Biochemist: The target is a YciI family protein from Alphaproteobacteria: MYIITLTLTGLKSKAPDFIAAHNAWITQGFDDGVFVLVGGLKPQGGGVILAGGSDITSIEERVSEDPFVAEGIAIPHIQEVAPARTDPRLSFLSCASS

The starting design is this minibinder: SEERLVRQLSPGVQFKLYTMVKRYLKRKLRKGEKFNRESIYELMKKRMLELIEALKVNYPKAAERLMKQRKDIWEKAKPRVDKLIEKFEKLMNQ

Co-folded model of the target and the binder:
């Protein structure tokens, strides 16, 4: 599984021009069964995405296609996590990593 | 902390350089256009500086640290980019 952090740059002033495309990209990630959670980082802003079911190459390609990443509005960090324990409602994350 | 942020941003900049070059090379291959290694390196250096400068607005101290680390960021990004260039050179020759 993957923890993806999006750090906003000073080009965030361009974000209103790309917010619809960014949200469509988020929706596609959920529709493809890859994204599990997307949220805002508090208190300073930026985003976090929890993703599963893909290899590192597929996740990197997907993240590169985020309009915020492509336009330099956000810089991503991708952390791979091998789940040691999960709640039963999240057992599908463990199956993907083995 | 600022050091923690720099540790996250450095690989993020490396990632952005790699994916930018990959997108550039895919476009060249699709269009049948030639490319050369030196032009790709100049694009990487330009883009790295643009990203660090953009970070300066929100994170001036982290951006300063990243600017001092430009050589390290370059050296970590370059090997993966070089392998990618070699891959696309072979594809262009088919």
């Amino acid at each position: 599984m993957y923890i993806i952090t999006l750090t906003l740059t000073g080009l965030k002033s361009k974000a209103p021009d790309f917010i619809a495309a960014h949200n469509a990209w988020i929706t596609q990630g959920f529709d493809d069964g890859v994204f599990v959670l997307v949220g805002g980082l508090k208190p300073q802003g930026g985003g976090v995405i929890l993703a599963g079911g893909s290899d590192i190459t597929s996740i990197e390609e997907r993240v590169s296609e985020d309009p915020f990443v492509a336009e330099g509005i956000a810089i991503p960090h991708i952390q791979e996590v091998a789940p040691a324990r999960t709640d039963p409602r999240l057992s599908f994350l463990s199956c993907a990593s083995s | 902390s600022e050091e923690r942020l720099v540790r996250q941003l450095s690989p993020g900049v490396q990632f952005k350089l790699y994916t930018m070059v990959k997108r550039y090379l895919k476009r060249k291959l699709r269009k049948g256009e030639k490319f050369n290694r030196e032009s790709i390196y100049e694009l990487m250096k330009k883009r790295m500086l643009e990203l660090i400068e953009a970070l300066k607005v929100n994170y001036p101290k982290a951006a300063e640290r990243l600017m001092k680390q430009r050589k390290d960021i370059w050296e970590k990004a370059k090997p993966r980019v070089d392998k990618l260039i070699e891959k696309f050179e072979k594809l262009m020759n088919q």

Structural biologist: Every structure and binding effect we discuss is predicted by computation, not measured.

Biochemist: The first trial is F15L/R47K, in binder helices 1 and 2. How does it fare?

Structural biologist: It comes out ahead in the prediction and becomes the working design. F15 lies against the target's E60, V63, S64, P76 and I78, while the smaller leucine keeps only E60. Neither arginine nor lysine at 47 holds a steady contact. The contacts don't explain the gain, and neither mutation can take the credit alone.

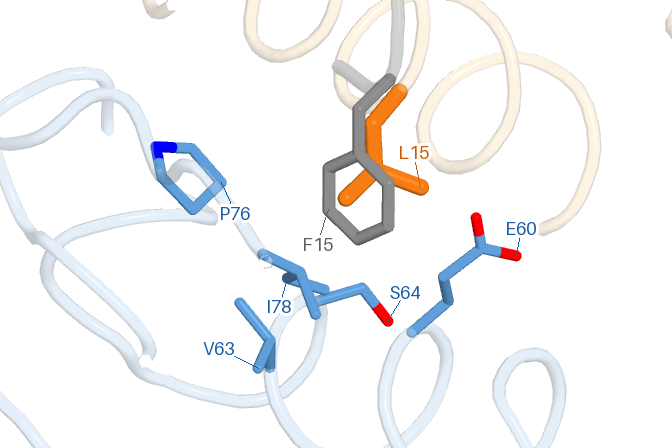
F15L near target E60, V63, S64, P76 and I78, with the old side chain gray, the new one orange and target residues blue. Each close-up shows one of several predicted models, with close polar atoms joined by dashes; the text goes by what most predictions agree on, which may be fewer bonds.

Biochemist: What about G12Y, in helix 1?

Structural biologist: That comes out far behind. The glycine just grazes the target's I75 and P76, and with tyrosine the binder finds no reliable placement. A bulky ring probably cannot fit where the helix passes so close.

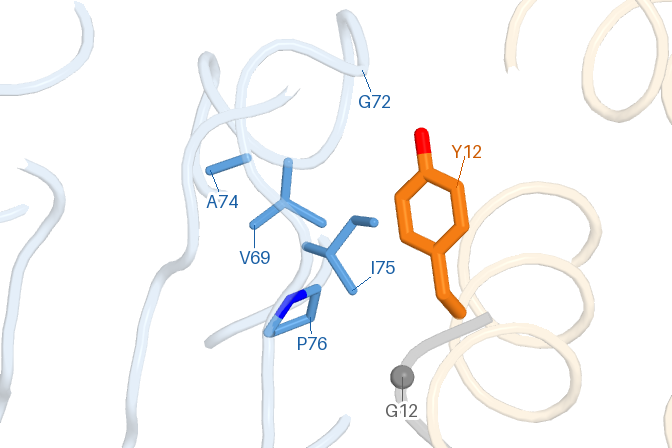
G12Y beside target V69, G72, A74, I75 and P76.

Biochemist: And A54S/N58H, in helix 2?

Structural biologist: The pair lands far behind in the prediction. Serine keeps alanine's backbone hydrogen bond to target G10 but loses its packing on L11. Histidine rests against target K12, giving up asparagine's hydrogen bonds to the backbone of L8 and T9. Either loss could matter, and a new contact between binder L51 and target I75 doesn't compensate.

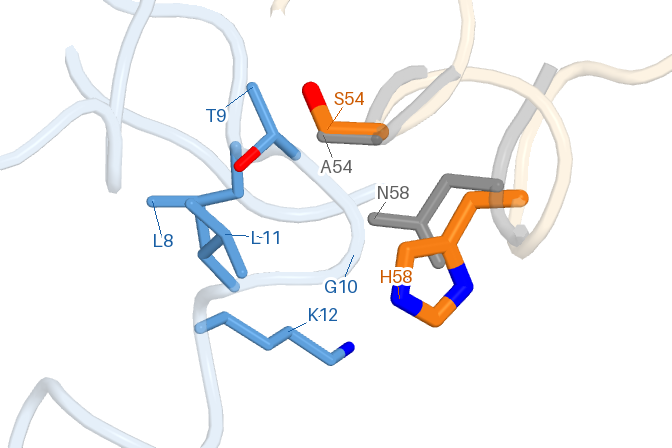
A54S/N58H with target L8, T9, G10, L11 and K12.

Biochemist: How does L51V/A54M do, on the same helix?

Structural biologist: It falls far behind, with no dependable model of the complex. L51 only brushes the target's G72 and I75, whereas A54 sits backbone to backbone with G10. Methionine may be too long for that spot, though valine could also contribute.

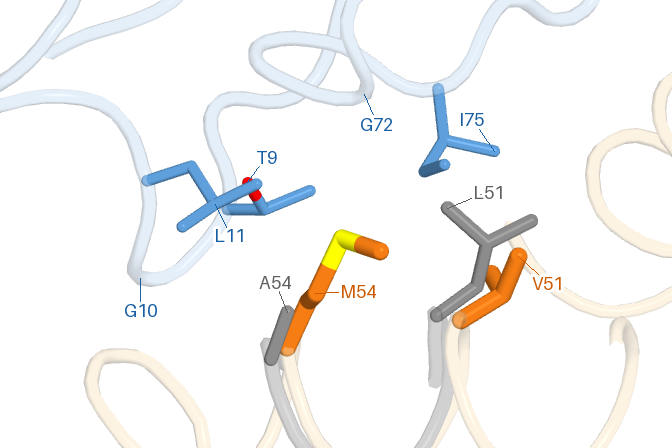
L51V/A54M near target T9, G10, L11, G72 and I75.

Biochemist: What happens with Y59P/R80Q, in a binder loop and helix 3?

Structural biologist: The prediction puts it far behind, and the binder's position is uncertain. Y59 normally packs against target T7, and R80 forms a salt bridge with E60. Proline removes the aromatic ring and constrains the loop, while glutamine removes the charge. This trial can't separate those effects.

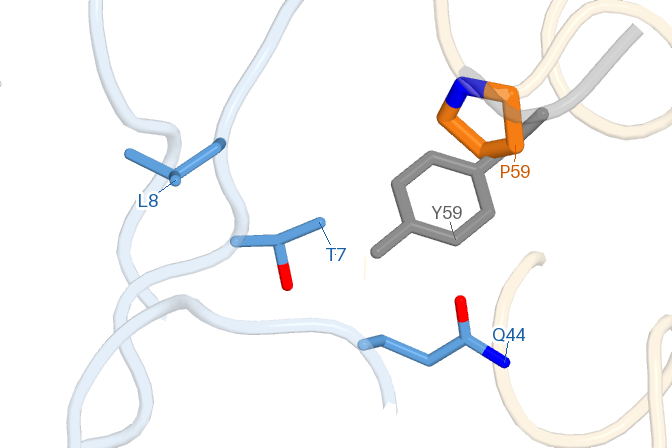
Y59P with target T7, L8 and Q44.

Biochemist: Next is L5T/K22H, both in helix 1.

Structural biologist: It comes out behind. Threonine loses leucine's faint touch on target T7, and histidine, shorter and mostly uncharged, loses lysine's salt bridge to E61. Binder P11 gains target H77, and binder L15 gains P76 and I78, but the lost charge pair may outweigh that packing.

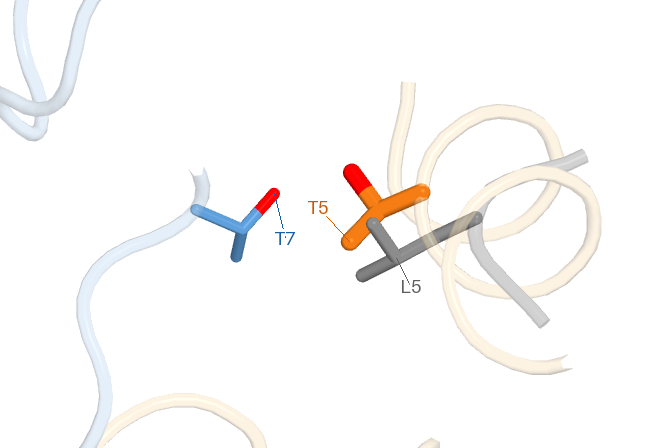
L5T beside target T7.

Biochemist: And K16V by itself, also in helix 1?

Structural biologist: This one comes out ahead and is carried forward. Lysine lies along the target's V69 and A70, hydrogen bonding to the A70 backbone. Valine packs against V69 and I75, a hydrophobic patch that plausibly suits a compact, nonpolar side chain better.

The binder also shifts. Its L15 trades target E60 for P76, and its T19 reaches V69 and A70. Binder N58 loses its hydrogen bonds to L8 and T9, so those appear dispensable in this arrangement.

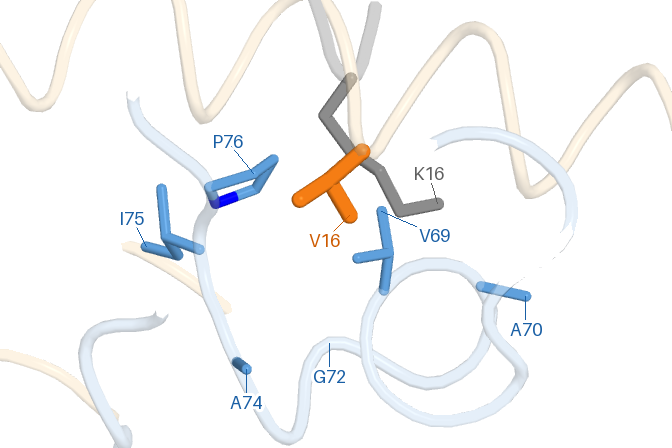
K16V among target V69, A70, G72, A74, I75 and P76.

Biochemist: What does M20F do, a turn further along?

Structural biologist: It comes out about level, so M20 stays. Both side chains merely skim target A70, suggesting that the ring has little to pack against. Binder K22 adds packing on target S64, with no evident benefit.

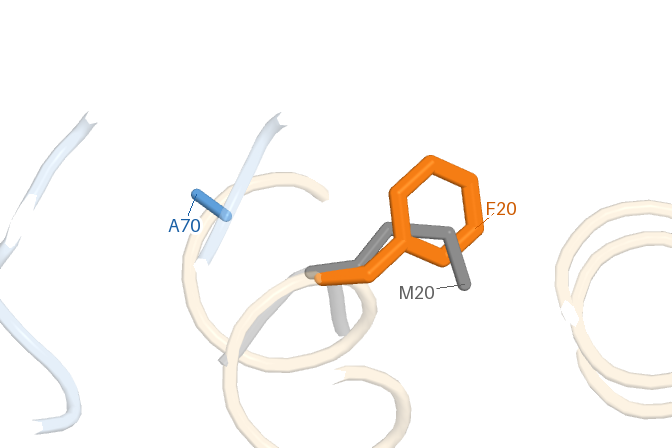
M20F next to target A70.

Biochemist: How about G12R/V57I, in helices 1 and 2?

Structural biologist: Together they come out far behind. Isoleucine touches target G10 just as valine does. Arginine reaches I75, P76 and H77, but binder Q8 loses H77, and binder L9 loses T7 and I75. Given the tyrosine result, I suspect a large residue at 12 wedges the helix away.

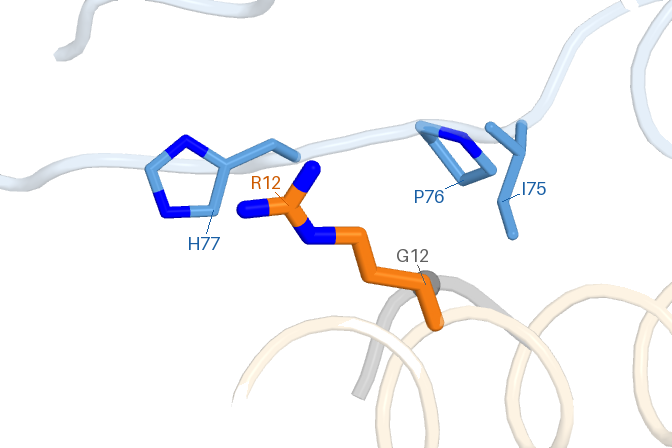
G12R with target I75, P76 and H77.

Biochemist: And Q8R, near the start of helix 1?

Structural biologist: The prediction is essentially unchanged, and we keep glutamine. Either side chain rests on target H77, and the added charge finds no salt bridge. Packing by a long side chain seems to be enough here.

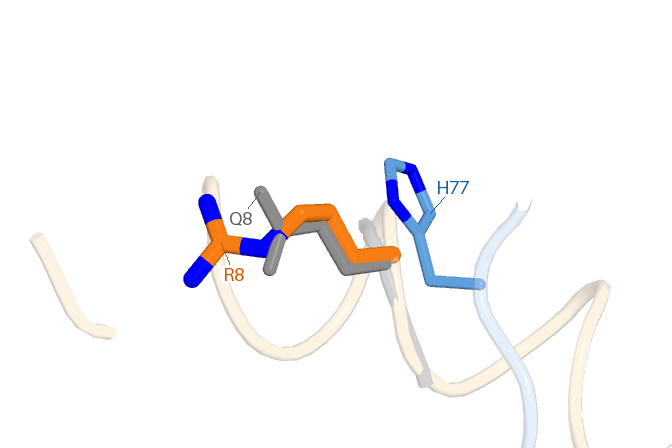
Q8R beside target H77.

Biochemist: What comes of E50Q/L51H, in helix 2?

Structural biologist: It comes out far behind. Glutamine loses glutamate's packing on target L11, while histidine still touches G72 as leucine does. Binder K47 loses a hydrogen bond to the target's E71 backbone, and binder A54 its packing on G10, although binder V13 and N58 gain contacts. A polar ring at 51 may unsettle the helix, but it isn't tested alone.

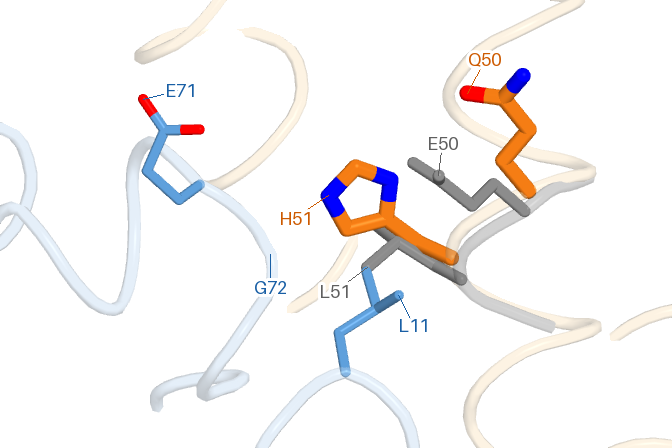
E50Q/L51H near target L11, E71 and G72.

Biochemist: Now take K22E/K26L, in helix 1.

Structural biologist: That design is far behind in the prediction. K22 forms salt bridges with the target's E61 and E65 and a hydrogen bond with S64, and K26 also pairs with E65. Glutamate at 22 hardly reaches S64, and leucine at 26 has no lasting contact. Removing positive charge and placing an acid opposite an acidic helix probably explains it.

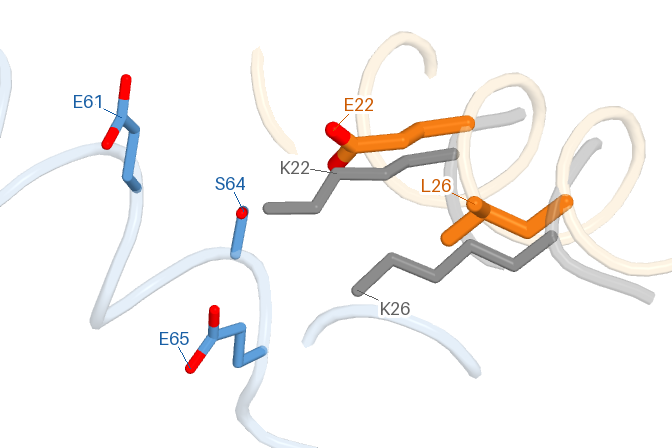
K22E/K26L facing target E61, S64 and E65.

Biochemist: What about E50D/R80L, in helices 2 and 3?

Structural biologist: It comes out roughly even and isn't adopted. The shorter aspartate loses contact with target L11, and leucine gives up the salt bridge to E60. Neither interaction looks essential, which points toward L51H and Y59P as the costlier mutations in those earlier pairs.

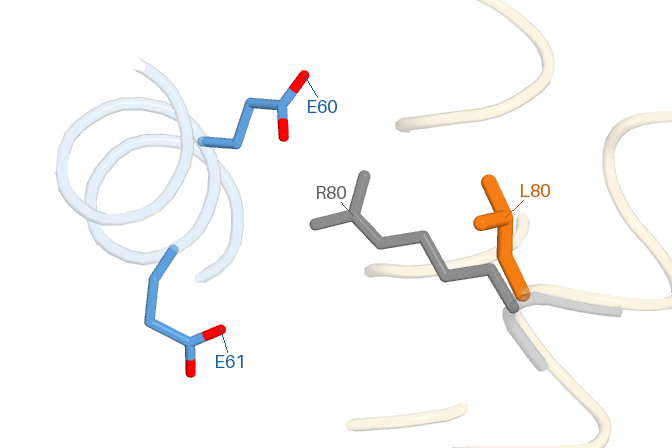
R80L near target E60 and E61.

Biochemist: How does R23Q/M67E fare, in helices 1 and 3?

Structural biologist: It comes out ahead, giving a new working design. R23 only grazes the target's P67 and A70. Glutamine packs on A70 and hydrogen bonds to E65 and the S64 backbone, so its shorter amide seems well placed. Position 67 of the binder has no steady contact before or after, but an indirect effect remains possible.

Meanwhile, binder Q8 gains a hydrogen bond to target H77 and binder E50 a salt bridge to K14, while binder L9 leaves T7 and I75.

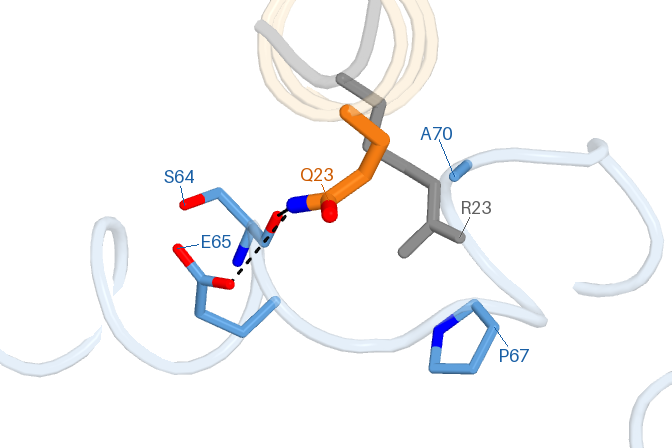
R23Q with target S64, E65, P67 and A70.

Biochemist: And T19G, in helix 1?

Structural biologist: It comes out about the same, so threonine remains. T19 packs against the target's S64, V69 and A70, whereas glycine barely meets S64 and A70. Binder Q23 loses its hydrogen bonds and binder L15 loses target V63. New contacts may offset this: the binder's L15, K22 and R80 meet the target's E60, E65 and E61, respectively.

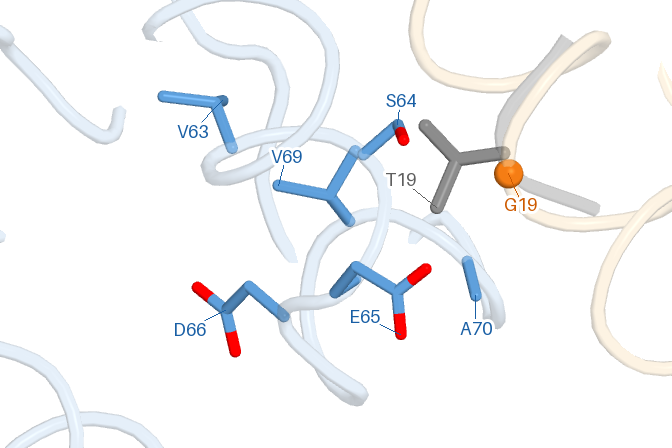
T19G among target V63, S64, E65, D66, V69 and A70.

Biochemist: What does R80K do, in helix 3?

Structural biologist: The prediction shows a tie, and arginine stays. Lysine keeps the charge but not the salt bridge to target E60. As with leucine, that pairing seems to add little.

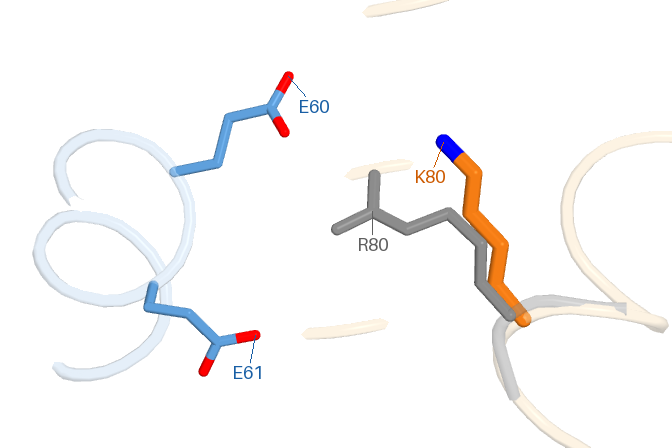
R80K near target E60 and E61.

Biochemist: Which design is best overall?

Structural biologist: The one carrying F15L/K16V/R23Q/R47K/M67E. It comes out far ahead of the start in the prediction, with a confidently modelled interface.

Its sequence is: SEERLVRQLSPGVQLVLYTMVKQYLKRKLRKGEKFNRESIYELMKKKMLELIEALKVNYPKAAERLEKQRKDIWEKAKPRVDKLIEKFEKLMNQ

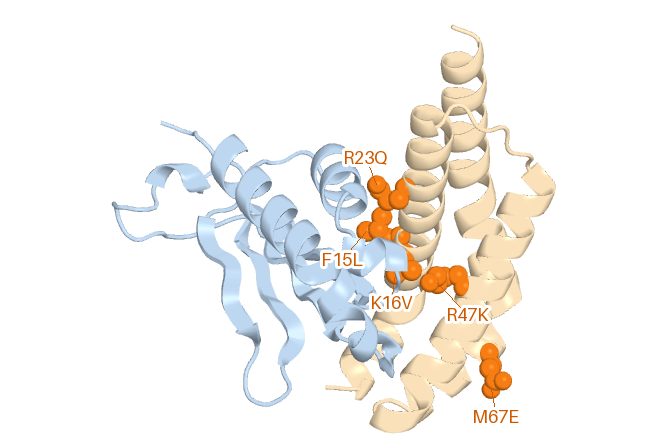
The whole final complex, with the target pale blue, the binder pale orange and side chains that differ from the start as orange spheres.

Biochemist: So what does this target want from a binder?

Structural biologist: On helix 1, the predictions favor compact hydrophobic side chains, with L15 against the target's V63 and P76, and V16 against I75. Only the valine's benefit is isolated. Further along, they favor positive K22 and K26 facing the target's E61 and E65. Binder Q23 and Y18 add hydrogen bonds to that same target helix.

On helix 2, they favor a small A54 against the target's G10 and L11, and nonpolar L51 and L55 against G72 and I75. In the following loop, aromatic Y59 covers target T7. These preferences are less certain, since they rest on paired mutations or, for L55, on contacts alone.

Binder positions 8, 19, 20 and 80 tolerate the substitutions tried. The predictions argue against bulk at 12 and against losing the positive charges opposite the acidic helix. More tentatively, they disfavor larger or polar residues at 54, histidine at 51 and proline at 59.